# Editing a minibinder against a thioesterase

The target is 4-hydroxylbenzoyl-CoA thioesterase from Alphaproteobacteria.

Target sequence: MDVHIFSQPVTFGDCDPAGIVFYPNVFRWVDAAFHDCLRPAGGHAAICRRLGAVGLGLIDVNARFRSPILDGDRVDLRLSIESWGQRSVSLAYRACVGDKLVFEAREVRALFIKGDAGMTAGDLSPFREMMERQGHG

Starting minibinder: HKTEEENVEEVLRKYADAENVSFELFRKDGDLYVRVTLAGRNLVKVLYRISRGVLRLVSASIKPNPATGFNPFFQ

Predicted structure:
Amino acid sequence: MDVHIFSQPVTFGDCDPAGIVFYPNVFRWVDAAFHDCLRPAGGHAAICRRLGAVGLGLIDVNARFRSPILDGDRVDLRLSIESWGQRSVSLAYRACVGDKLVFEAREVRALFIKGDAGMTAGDLSPFREMMERQGHG
Amino acid sequence: HKTEEENVEEVLRKYADAENVSFELFRKDGDLYVRVTLAGRNLVKVLYRISRGVLRLVSASIKPNPATGFNPFFQ
Repeated sequence: MDVHIFSQPVTFGDCDPAGIVFYPNVFRWVDAAFHDCLRPAGGHAAICRRLGAVGLGLIDVNARFRSPILDGDRVDLRLSIESWGQRSVSLAYRACVGDKLVFEAREVRALFIKGDAGMTAGDLSPFREMMERQGHG
Repeated sequence: HKTEEENVEEVLRKYADAENVSFELFRKDGDLYVRVTLAGRNLVKVLYRISRGVLRLVSASIKPNPATGFNPFFQ
């Protein structure tokens, strides 16, 4: 079930001279979609302060490319939560130009807490509860 | 009209100034693939396919590099 939809116009600067979207821009768009999803709750920094965390950081991200993305396209990224673990969450992104799927991405994120022995992954339950309240609000 | 070699060079130019870069070329089902690996604190892998003179981005991934330890952030 889609939690959030983020729309990204594609510009010439997102592509290399051969007209191929440069892969880091895809991950930048995915990250932007995630943080846009957090905006109604005050954004990443405010959420981390509320939860006593250093960050909602990435453990893993990958993308599969289905169709070309061209200068002038508008990409709609549809974010869904694939699964909740106790200390991580798996996020799925489907990116479309119109009805055409252009890429899919998956992220695994954790709530990073500074502890006595350094950085650890904390319990995600408070973040999950926050997200579930926002998804109905 | 670009040759397969010209397309590989375009991919490599995107990474020309990066440190810890390696690449592999291989064929599968008649297509040439280029896998680029950036091995730093994170392992970044990018796969391109060249088919009938057309270069396409196939997949990309980023994960912590086990040789350098856990990296909780790479935003």

Every structure and binding outcome here is a computer prediction, not a measurement.

## 1. A60V/F74R

The binder's A60, on strand 4, nestles against target Y23 and F27 and makes a backbone hydrogen bond to A63. Binder F74, in a loop, touches target L58. Hypothetically, would A60V/F74R make binding worse or better?

Worse, by prediction, and no reliable pose emerges. Valine may crowd the aromatic rings, or arginine may suit the leucine poorly. The starting sequence remains the working design.

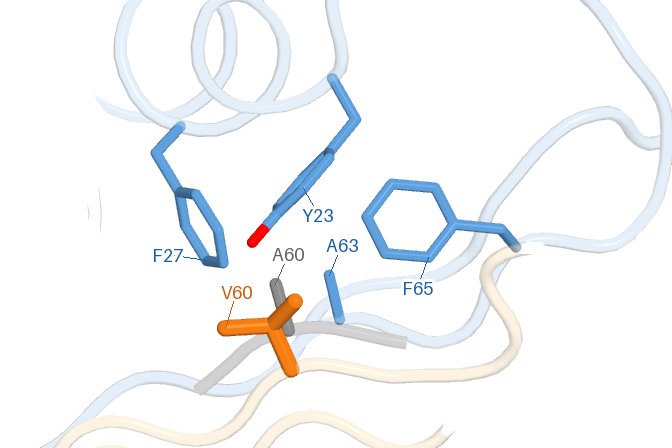
A60V near target Y23, F27, A63 and F65, with the old side chain gray, the new one orange and target residues blue. Each close-up shows one of several predicted models, with close polar atoms joined by dashes; the discussion ignores those that don't recur across predictions.

## 2. L57I/K63T

On binder strand 4, L57 rests against target Y23 and F65, while K63 grazes target I59 and D60. Does the L57I/K63T variant hold on as well as before?

No, it is predicted to hold on far less well. Its placement is uncertain, so contacts cannot explain the drop. Neither edit is kept.

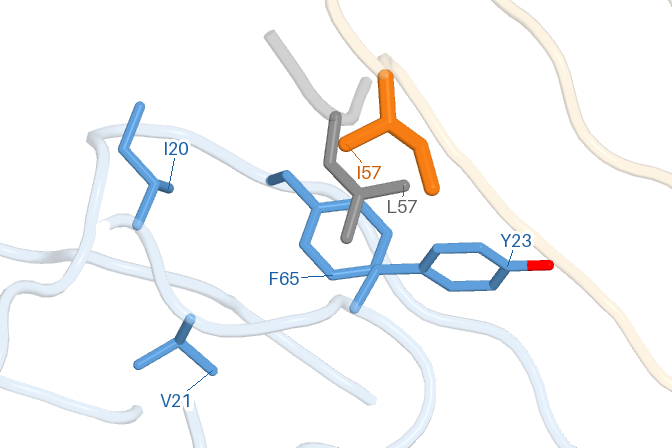
L57I beside target I20, V21, Y23 and F65.

## 3. L38I/F73I

Binder L38, on strand 2, brushes target Y23. The binder's loop residue F73 lies against target V54, G55, F112 and M119. Is L38I/F73I an upgrade?

Yes, a large predicted upgrade, and it becomes the working design. I38 still only brushes Y23, but I73 now meets target L58 and I59, making a backbone hydrogen bond to L58. Binder P64 also gains target I59, while binder K14 loses target F22. The smaller side chain at 73 may let the loop settle along the target's strand, though neither edit is tested alone.

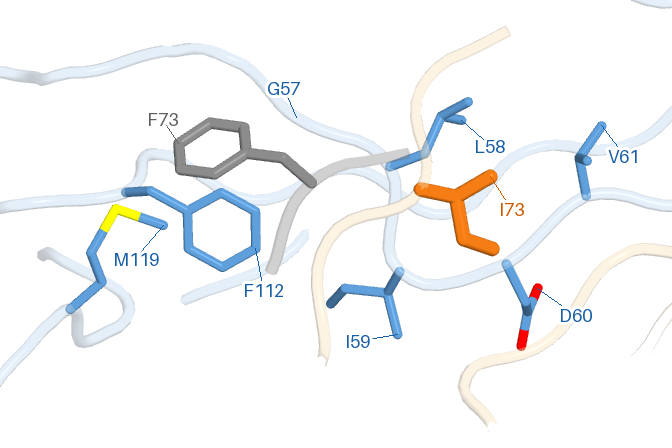
F73I among target L58, I59, V61, F112 and M119.

## 4. E10R/L57I

E10, on binder helix 1, sits near the similarly negative target D16. Binder L57 now contacts target V21 and F65. Would E10R/L57I hurt how the binder sticks?

No, little effect is expected, and the working design stays. R10 forms a salt bridge with D16 and I57 touches target I20 and F65, but binder P64 loses target I59. The gains and losses may cancel.

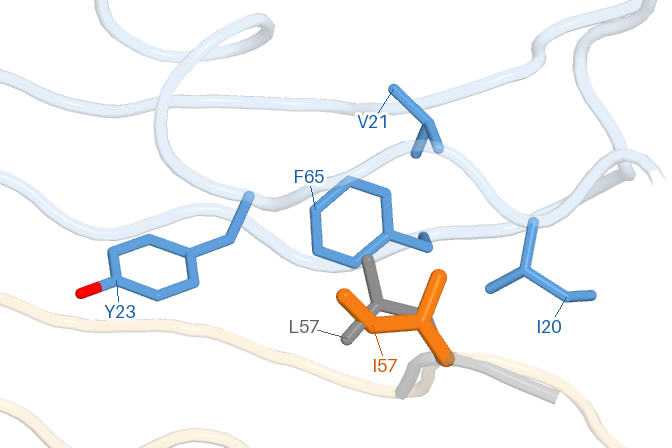
L57I with target I20, V21, Y23 and F65.

## 5. V44M/S59Q

Binder V44, on strand 3, presses against target Y23, and binder S59, on strand 4, skims target A63, R64 and F65. Would dropping V44M/S59Q from the panel mean missing a better binder?

No, drop it: predicted binding declines sharply. Q59 hydrogen-bonds to target N62 and leans on R64, yet M44 hardly reaches Y23. Binder Y15 also loses target F22, and binder I73 loses its backbone bond to target L58. Those losses probably outweigh the new hydrogen bond.

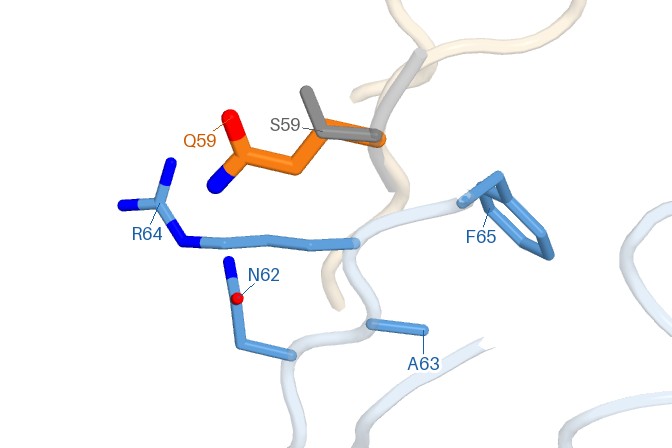
S59Q alongside target N62, A63, R64 and F65.

## 6. I62Y/I73L

Binder I62, on strand 4, contacts target F27 and V61, pairing backbones with V61. Binder I73 contacts target L58 and I59, pairing with L58. Would I62Y/I73L make binding worse or better?

Worse, in the model, so both isoleucines stay. Y62 keeps the old contacts and adds target L58, but L73 retains only I59. Tyrosine might take space the loop needs, or leucine's different branching might fit less well.

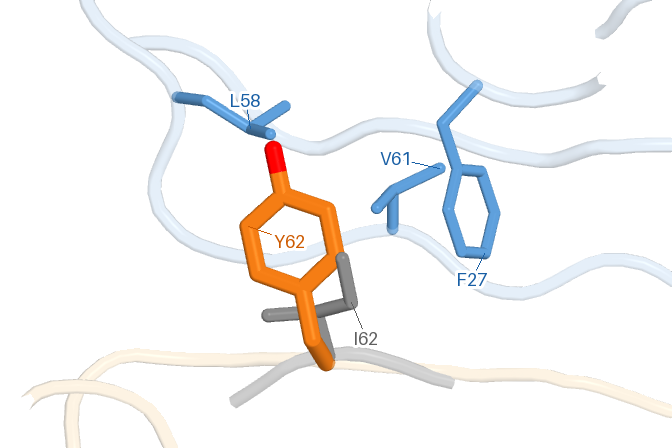
I62Y against target F27, L58 and V61.

## 7. L55F/A60T

Binder L55, on strand 4, touches target I20, while binder A60 faces target Y23 and F27 and bonds to the backbone of A63. Does L55F/A60T hold onto the target as well as before?

No, its computed hold is much weaker, with no dependable pose, and it is set aside. Threonine branches close to the backbone, as valine does, so crowding at 60 is plausible. The bulkier F55 could also contribute.

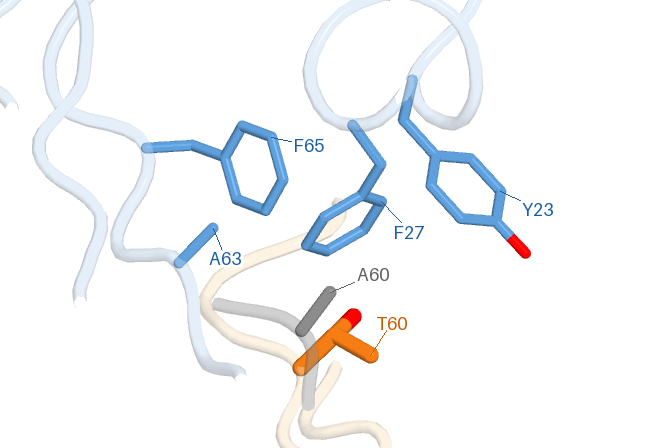
A60T near target Y23, F27, A63 and F65.

## 8. A60V/N71W

Binder A60 tucks against target Y23 and F27, and the binder's loop residue N71 lightly touches target L58. Is A60V/N71W an upgrade over the working design?

No, it is a steep predicted downgrade that leaves the complex unresolved. Valine at 60 has now fared poorly with different partners, which casts suspicion on it without clearing the tryptophan.

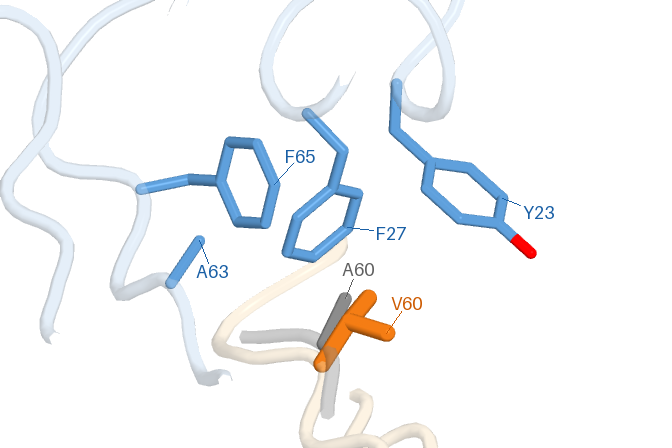
A60V with target Y23, F27, A63 and F65.

## 9. Y33W/L57I/P72V

Binder Y33, on strand 2, has no consistent target contact. Binder L57 meets target V21 and F65, and P72, in the binder's loop, rests on target F112. Would Y33W/L57I/P72V hurt binding?

No, it is actually predicted to help, and all three edits enter the working design. W33 still lacks a stable contact, I57 trades V21 for target I20 while keeping F65, and V72 just grazes target L58. These contacts do not clearly explain the gain.

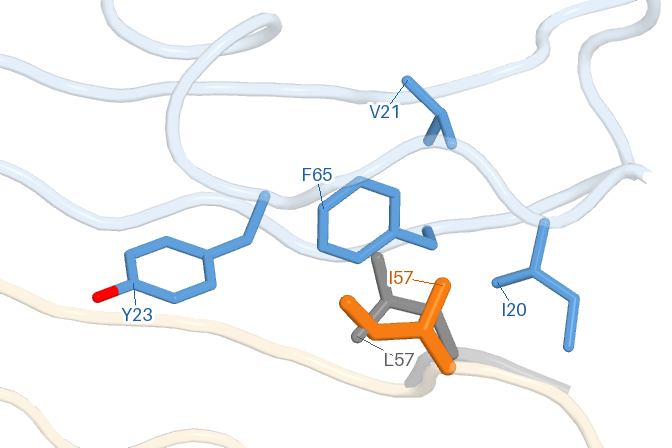
L57I amid target I20, V21, Y23 and F65.

## 10. L55M/I62L

Binder L55 leans on target I20, and binder I62 on target F27 and V61. Would leaving out L55M/I62L mean missing a better binder?

No, its modelled binding is about the same, so the working design stands. M55 and L62 keep those contacts, along with the backbone bond to target V61. Both positions seem to accept another hydrophobic side chain of similar size.

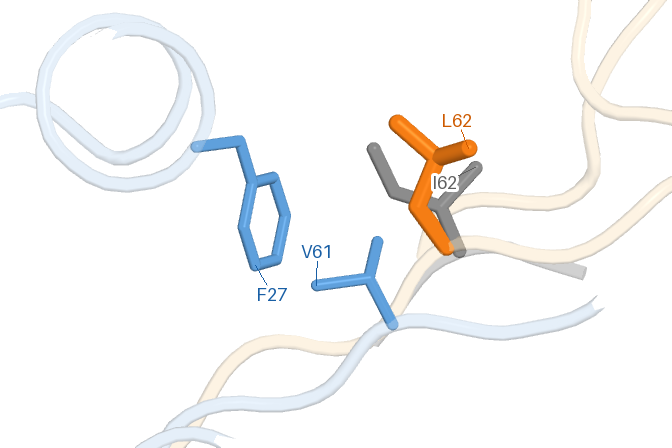
I62L beside target F27 and V61.

## 11. R56V/V58F

On binder strand 4, R56 brushes target P68, and V58 makes a backbone hydrogen bond to target F65. Hypothetically, would R56V/V58F make binding worse or better?

Far worse, the prediction says, and the binder cannot be placed reliably. A large ring at 58 may disturb the strand pairing, though losing the arginine could matter too.

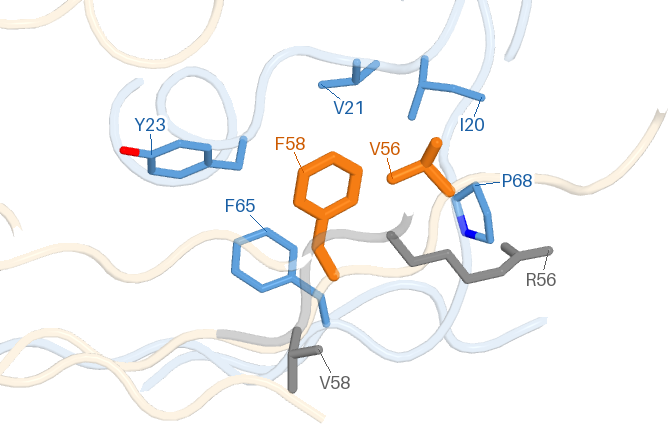
R56V/V58F near target I20, V21, Y23, F65 and P68.

## 12. A60L/I73V

Binder A60 still sits against target Y23 and F27, while binder I73 has no persistent contact in this working design. Does A60L/I73V hold on as well as before?

No, its expected hold is far weaker, without a convincing pose. Every variant enlarging position 60 has lost ground, suggesting little room between the paired strands and the target's rings.

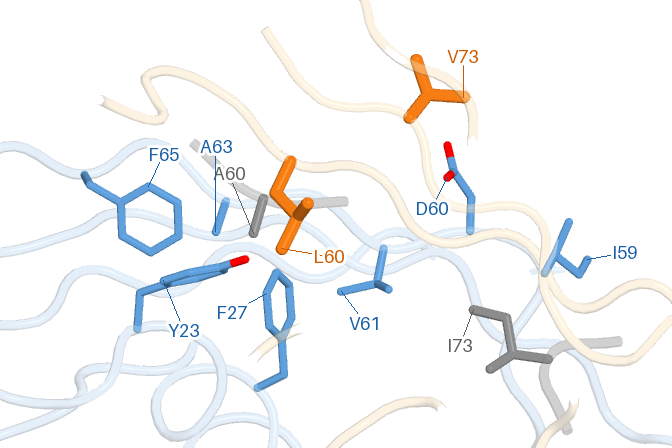
A60L/I73V with target Y23, F27, I59, V61 and F65.

## 13. Y15V/K63E

Y15, on binder helix 1, lies against target Y23, and binder K63 now contacts target D60. Is Y15V/K63E an upgrade?

No, it is a large computed downgrade, with no trustworthy pose. Valine may be too short to reach Y23, and glutamate would probably repel the negative D60. Both variants that remove this lysine fare badly, though each carries another edit.

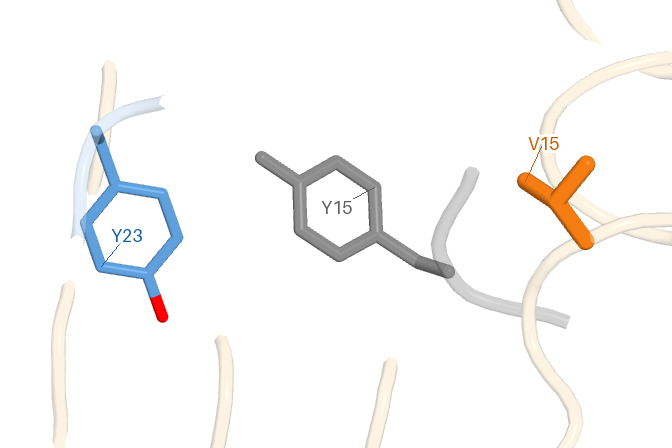
Y15V near target Y23, with the variant laid onto the earlier design's pose.

## 14. S61D/I62W/Q75I

On binder strand 4, S61 touches target N62, and I62 meets target F27 and V61. The binder's terminal Q75 has no regular partner. Would S61D/I62W/Q75I hurt how the binder sticks?

Yes, it is predicted to hurt badly, leaving the arrangement uncertain. Tryptophan may be too bulky at 62, and aspartate generally suits strands poorly, but the three edits cannot be separated.

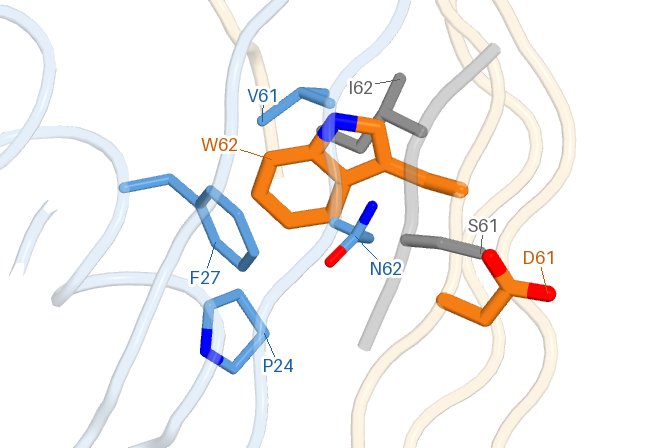
S61D/I62W among target P24, F27, V61 and N62.

## 15. Y15W/N71I/V72F

Binder Y15 rests on target Y23. In the binder's loop, N71 has no lasting contact and V72 skims target L58. Would skipping Y15W/N71I/V72F mean missing a better binder?

No, predicted binding falls steeply. I71 and F72 both reach target F112, I71 adds target T120, and binder I57 gains Y23. However, W15 loses its hold on Y23, binder E10 and K14 part from target D16, and binder L55 leaves target I20. The loop's gains apparently cannot repay the losses around the helix, including K14's salt bridge.

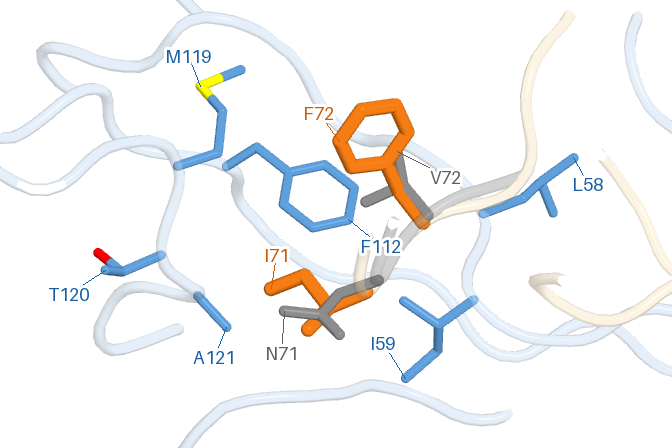
N71I/V72F beside target L58, F112, M119 and T120.

## 16. R56Q/I57E

Binder R56 grazes target P68, and binder I57 presses against target I20 and F65. Would R56Q/I57E make binding worse or better?

Better, by prediction, and both edits join the working design. Q56 has no consistent contact, while E57 keeps I20 and F65, presumably through its side-chain carbons. Binder K63 forms a salt bridge with target D60, binder I38 closes on target Y23, and binder I73 takes over packing against target V61 from binder I62. The benefit may come from this wider adjustment, and neither edit can claim it alone.

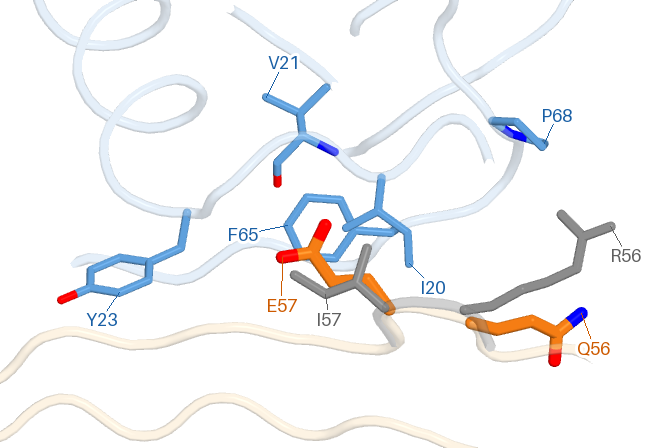
R56Q/I57E near target I20, V21, Y23, F65 and P68.

## What this target wants

The best design overall is variant 16, which carries Y33W/L38I/R56Q/L57E/P72V/F73I and is predicted to bind far better than the start, in a confidently modelled complex.

Final sequence: HKTEEENVEEVLRKYADAENVSFELFRKDGDLWVRVTIAGRNLVKVLYRISRGVLQEVSASIKPNPATGFNVIFQ

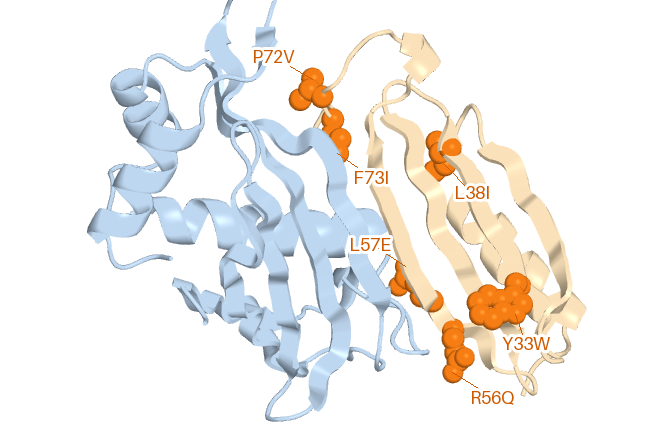
The whole final complex, with the target pale blue, the binder pale orange and side chains that differ from the start as orange spheres.

The predictions favor a binder strand that pairs with the target's own: binder V58, A60 and I62 make backbone hydrogen bonds to target F65, A63 and V61, respectively. Alanine suits position 60, and isoleucine or leucine suits 62. In the best design, isoleucine at 73 extends the pairing to target L58, and binder Q75 hydrogen-bonds to target D31.

Around that strand, the models favor hydrophobic cover for target Y23 from binder Y15, I38, V44 and V46, and leucine or methionine at 55 against target I20. Binder lysines at 14 and 63 complement target D16 and D60. Position 57 is more permissive, reaching target F65 with leucine, isoleucine or glutamate.

Because the edits come in combinations, the warnings are inferences. The predictions disfavor anything larger than alanine at binder position 60, aromatic rings at 58 or 62, replacing Y15 or K63, and new side-chain contacts that cost backbone pairing or the packing around target Y23.